# Mutating a minibinder against a tetratricopeptide repeat protein

The target is a tetratricopeptide repeat protein from the Bacteroidota/Chlorobiota group, and its binder is a 65-residue helical miniprotein.

Target sequence: MKFALLLLTAALLVSSCSEPKADADKMKQALALVDSGSYQEGLSQLEEMAKASPNDQALKVSLIAAHMKYGHFYMFNDTLSPKEKYPNALKHYRAVLKLDPNIQEAKDNAKQIEDIYAMMGRPVPEV

Starting binder: MSEAIKKIREKIKGYSKFQQALVIDIARAMEPEDVPELIELLGDDFEKLEKIRKKSPFPALAEAF

Modelled complex:
């Protein structure tokens, strides 16, 4: 009787410590902005959600996808100069690696950008 | 697209999409008279371009990046 009551109160206390979760519909809206090319607006919304729900795994996946797409936008945009393309692409590929260091495409792309600056004897941009 | 860029695109078709974009940016940043030297550096893989030294013989290239 006494031990059963303690286990019940301990379980209630654990449930009151549950982690905040991001709104799935708001994540979907932010990702739709990214997919339509509104990268900064979509990312800003995801990052604001991350402040409120820092351990939400679905949000982490959404942030990775958003940063990968934004990095590709810079990398494959023929209208941008290398001075704009490469620092910005590197920034977003590194943001992917900060969220998950095992994303092979981001690892490879970041390394190739860094290697180009090393090849030219230039410092890697601080991003 | 210039005829030199067209030749480069054909030569680098085996490179990754990322590496092709990078080579095209390098070629566009170079003086036209230097592009034949770039073409000769291109091989079966991208890593041969990493032999361009820190003190590049192509100063316009370093300035563009």

The site is mostly helical. Target residues M75, F76, P82, Y86, Y93, I113, I116, Y117, M119 and M120 supply nonpolar and aromatic surface, while D78, K83, K85, N109, Q112 and R122 offer polar partners. The binder meets it mainly through helix 2 and its C-terminal end.

Nothing here is measured in a lab: both the structures and the outcomes are computed. Each round mutates the baseline, the best design up to that point.

## Round 1: I52L

The predicted effect of I52L is stronger binding, and it enters the baseline. In binder helix 4, both side chains rest against target M119. The partner is unchanged, so leucine's different branching may simply fit better.

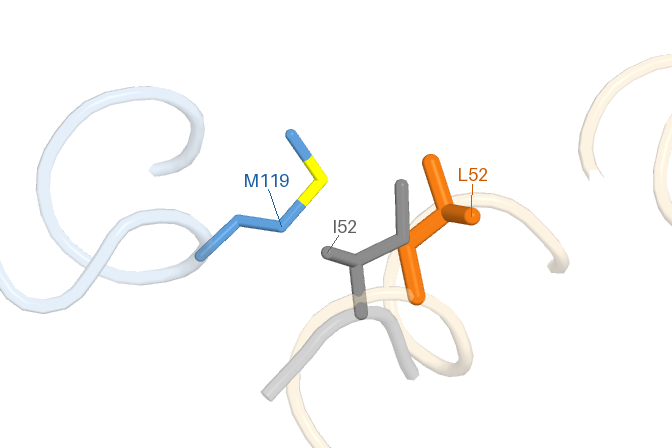
I52L beside target M119, with the old side chain gray, the new one orange and the target blue. The close-ups each come from a single predicted structure, whose polar contacts are dashed; a bond that most other predictions lack is treated as absent in the text.

## Round 2: L61F/F65Y

The L61F/F65Y variant looks far worse than the baseline in the prediction, and is dropped. Position 61 in helix 5 still meets target M120, but the terminal residue 65 loses target P82, and binder L52 leaves M119. Either the new hydroxyl or the extra bulk at 61 could be responsible.

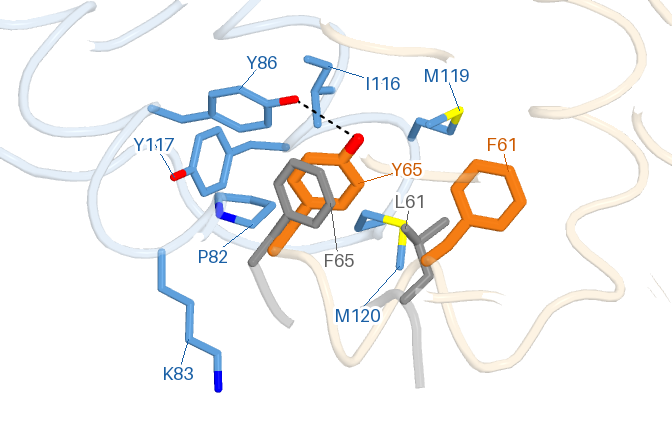
L61F/F65Y among target residues including P82, Y86, I116 and M120.

## Round 3: A64L

Predicted binding improves after A64L, which is kept. Like alanine, this helix 5 leucine only grazes target P82 and K83, so the benefit may be indirect. Binder S16 gains a hydrogen bond to target Q112, and binder L22 and I26 reach M120, although A21, L52 and L61 lose their packing against the target.

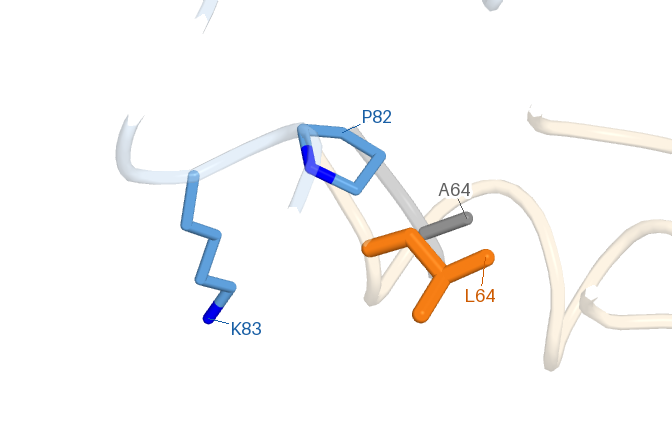
A64L with target P82 and K83.

## Round 4: K17M

With K17M, the binder is expected to hold the target about as strongly, so the baseline stands. Both helix 2 side chains lie against target F76, suggesting that this contact needs lysine's aliphatic stem more than its charge.

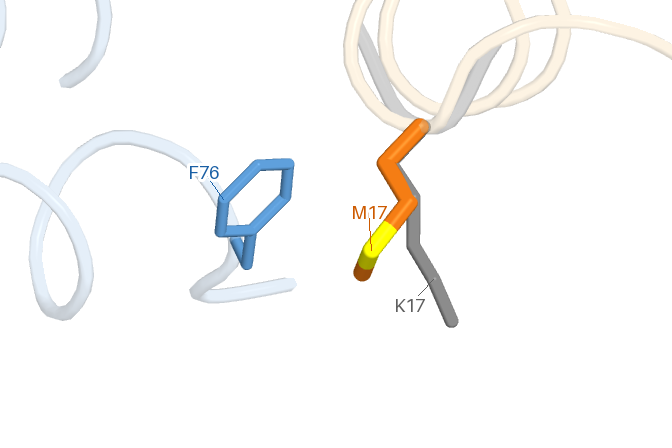
K17M beside target F76.

## Round 5: F18Y

The F18Y variant is predicted to associate far less readily, and is discarded. From helix 2, phenylalanine nestles among target M75, F76, Y93, N109, Q112 and I113. Tyrosine retains only M75 and Q112, and binder S16 loses its hydrogen bond. The pocket probably lacks room or a suitable partner for the hydroxyl.

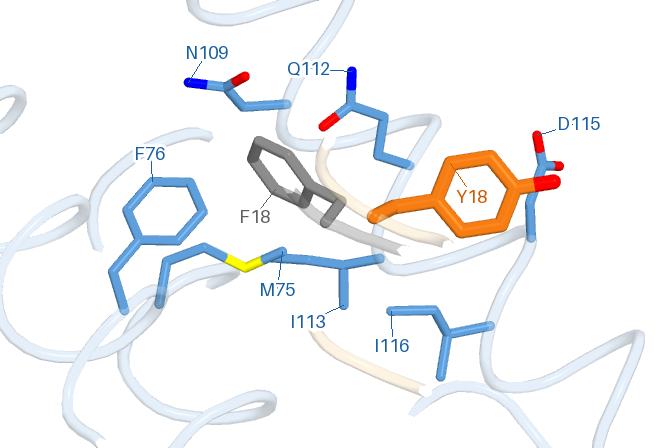
F18Y among target residues including M75, F76, N109, Q112 and I113.

## Round 6: L22N/F46M

The expected effect of L22N/F46M is much weaker binding, and neither is kept. In the baseline, binder L22 touches target I116 and M120 and makes a backbone hydrogen bond with Y86, while F46 in binder helix 4 meets M119. The variant cannot be placed reliably, so its contacts are unknown. A polar amide facing that greasy patch is a plausible cause, but F46M may contribute.

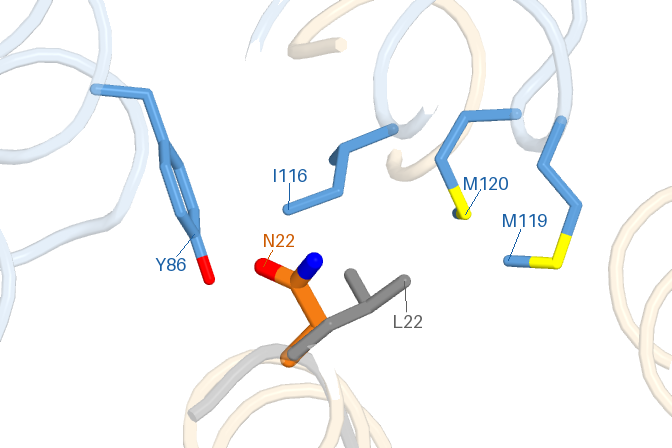
L22N, laid onto the earlier design's pose, with target Y86, I116, M119 and M120.

## Round 7: F18V/F65A

As modelled, F18V/F65A looks like a worse binder, so both phenylalanines stay. Valine at 18 no longer reaches target Y93 or I113. Binder F65 spans target P82, Y86, Y117, M120 and R122, whereas alanine keeps only M120. Both truncations plausibly cost buried surface.

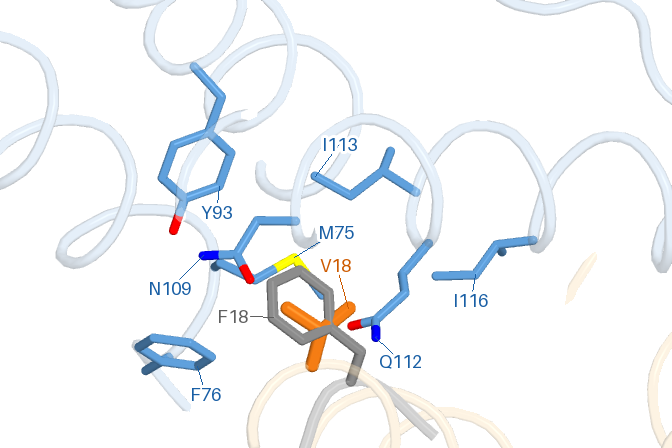
F18V among target residues including M75, F76, Y93 and I113.

## Round 8: S16T/F46Y

Computed binding improves after S16T/F46Y, and both carry forward. Threonine in the loop before helix 2 preserves the hydrogen bond to target Q112, and tyrosine stays against M119. Binder A21 gains a backbone hydrogen bond with target Y86, and binder F65 picks up I116. The pair may seat the binder better, though neither can be credited alone.

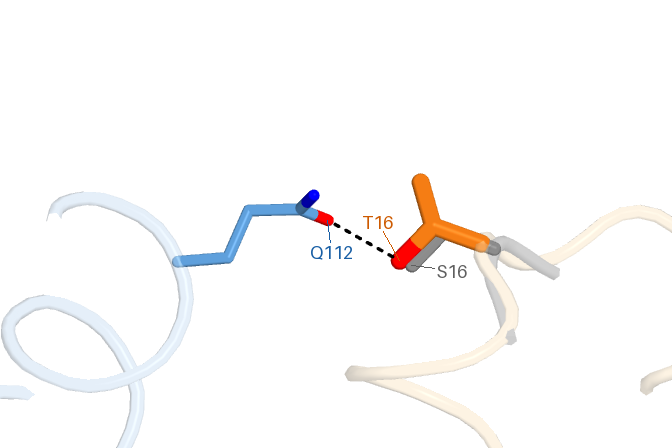
S16T beside target Q112.

## Round 9: T16Q/E50F

Given T16Q/E50F, the binder is expected to bind far less strongly, and the pair is rejected. Glutamine loses the hydrogen bond to target Q112, while position 50 in helix 4 still touches M119. Binder A21 and L22 both lose their backbone hydrogen bonds with target Y86. New contacts near the binder's C-terminus apparently fail to compensate.

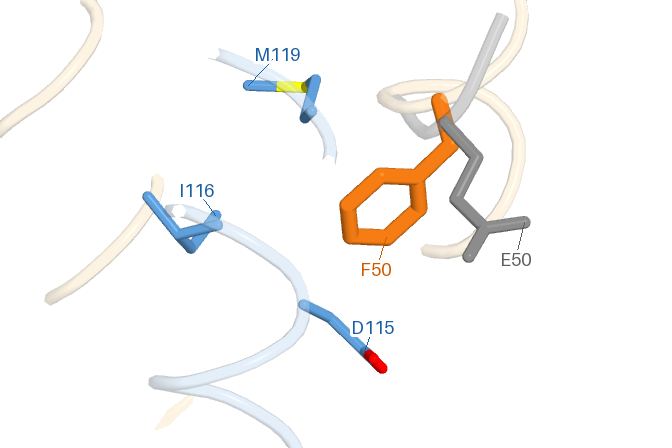
E50F with target D115, I116 and M119, the old binder laid onto the new pose.

## Round 10: R9F

The R9F variant is predicted to associate about as readily as the baseline, and is not adopted. The helix 1 arginine forms a salt bridge with target D78, whereas phenylalanine finds no lasting partner. That bridge seems to contribute little.

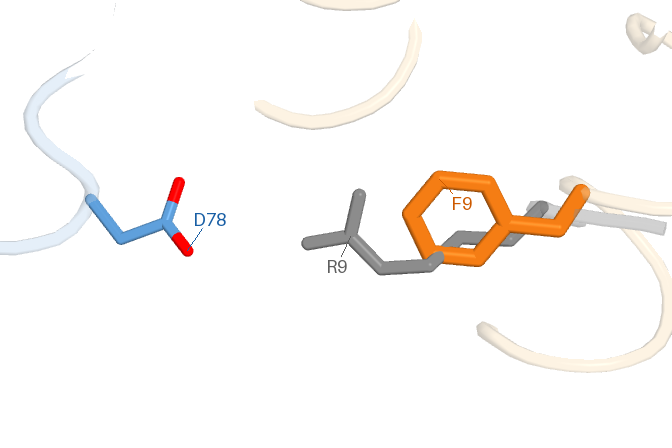
R9F with target D78.

## Round 11: A21G/I26V

The predicted effect of A21G/I26V is much weaker binding, so the baseline holds. Glycine only brushes target K85 and Y86, valine gives up the contact with M120, and the backbone hydrogen bonds linking binder 21 and 22 to Y86 disappear. Both mutations trim helix 2's binding face, and glycine may also loosen the helix.

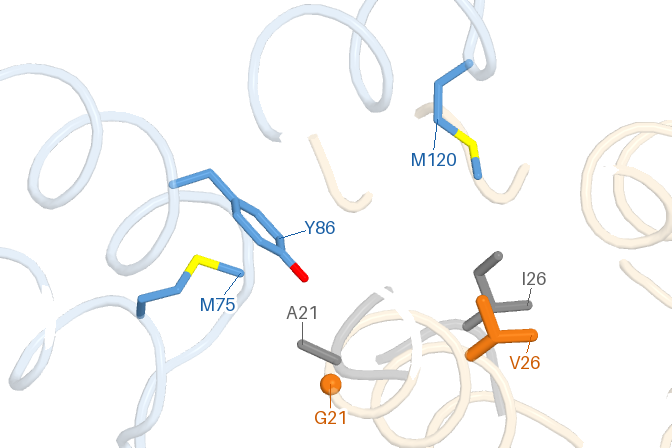
A21G/I26V with target M75, Y86 and M120.

## Round 12: F65H

The F65H variant looks like a far worse binder in the prediction, and is set aside. Phenylalanine covers target P82, Y86, I116 and M120, but with histidine no dependable arrangement emerges. A smaller, more polar ring presumably suits this nonpolar surface poorly.

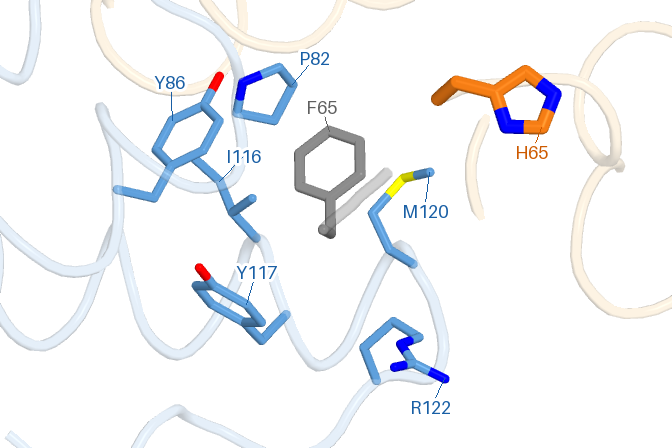
F65H, laid onto the earlier design's pose, near target residues including P82, Y86, I116 and M120.

## Round 13: L64F

Predicted binding deteriorates after L64F, so leucine remains. Both side chains merely skim target P82 and K83. Elsewhere, the backbone hydrogen bonds with target Y86 vanish and binder F58 leaves M120, hinting that the ring disturbs the binder's seating.

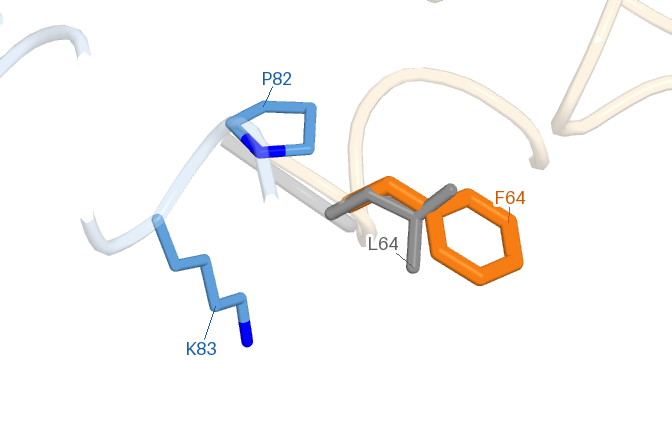
L64F with target P82 and K83.

## Round 14: L22F/E50K

With L22F/E50K, the binder is expected to bind more strongly, and both join the baseline. Phenylalanine covers target I116, M119 and M120 as leucine does, and lysine keeps the M119 contact. Binder F65 gains a backbone hydrogen bond with target Y117, while those from 21 and 22 to Y86 go, so they appear dispensable. The ring may fill the patch better, or lysine may relieve repulsion from target D115, which lies near binder E50 in the starting complex.

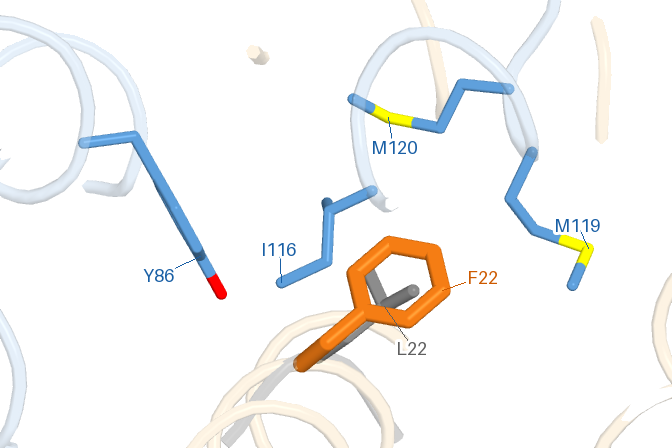
L22F with target Y86, I116, M119 and M120.

## Round 15: K55I

The K55I variant is predicted to associate more readily, and becomes the baseline. Neither residue at this loop position makes persistent contact with the target, so direct contacts do not explain the gain. The loop may settle differently: binder D25, I26 and L64 now lean on target K85, M120 and P82 respectively, while binder K50, R53 and A62 lose contacts.

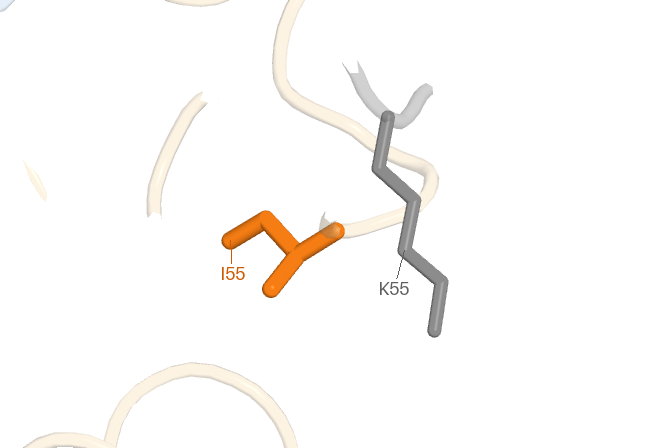
K55I, with no target residue close enough to be drawn.

## Round 16: F65I

The computed effect of F65I is weaker binding, and it is dropped. Isoleucine keeps target Y86, Y117, M120 and R122, adding a backbone hydrogen bond with R122, but loses P82 and I116. Hydrophobicity alone seems insufficient without the ring's reach.

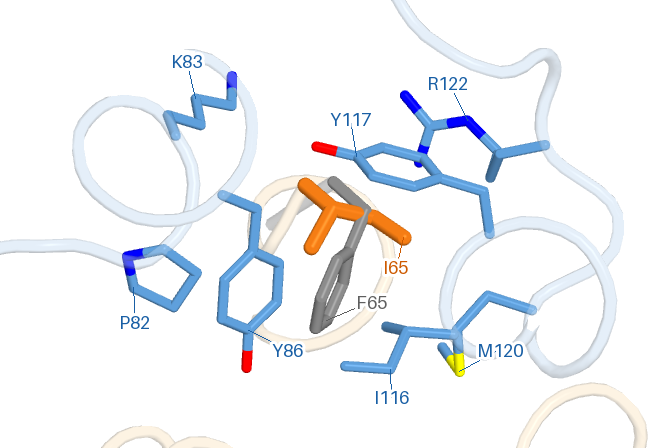
F65I among target residues including P82, Y86, I116, Y117 and R122.

## Round 17: E63D

Modelled binding deteriorates after E63D, so glutamate stays. In helix 5 it scarcely reaches target K83, whereas aspartate makes both a salt bridge and a backbone hydrogen bond there. However, binder D25 loses its packing against target K85 and Y86, and binder F58 leaves M120. Those losses may outweigh the new ion pair.

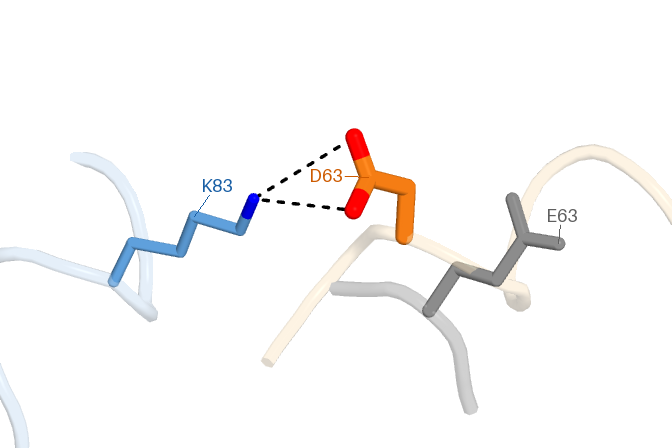
E63D beside target K83.

## The final design: S16T/L22F/F46Y/E50K/I52L/K55I/A64L

The best design comes from round 15. It is predicted to bind far better than the starting binder, with a confidently modelled interface.

Final binder: MSEAIKKIREKIKGYTKFQQAFVIDIARAMEPEDVPELIELLGDDYEKLKKLRKISPFPALAELF

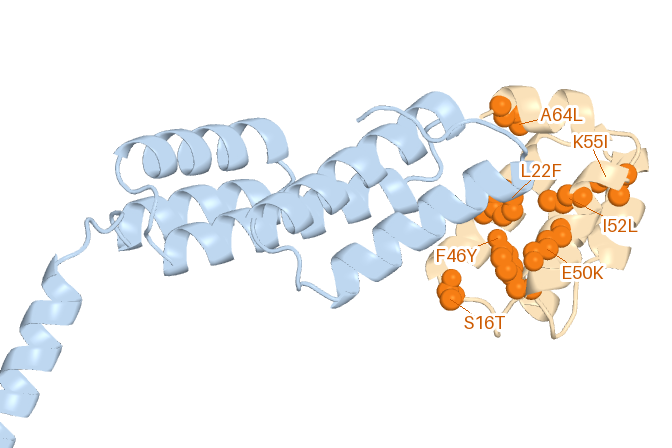
The whole final complex, with the target pale blue, the binder pale orange and the side chains that differ from the start as orange spheres.

## What this target wants

The predictions favor phenylalanine anchors at binder 18, in the pocket around target M75, F76, Y93 and I113, and at 65, stretching from target P82 and Y86 to M120 and R122. They also favor broad nonpolar cover over target I116, M119 and M120, supplied by binder F22, I26, Y46, L49, L52 and F58, although F22 and Y46 each arrive with a second mutation.

Around this core, the favored design has a short hydroxyl side chain at 16 for target Q112, aspartate at 25 for K85 and Y86, and arginine at 28 for D78. Binder K17 and A21 flank target F76. At the margins, leucine is preferred to alanine or phenylalanine at 64, and isoleucine to lysine at 55.

The predictions argue against tyrosine at 18 and histidine or isoleucine at 65. Paired mutations suggest also avoiding a polar residue at 22 and smaller side chains along helix 2. A peripheral salt bridge is no guarantee of better predicted binding, so the safer course is to preserve the hydrophobic fit first.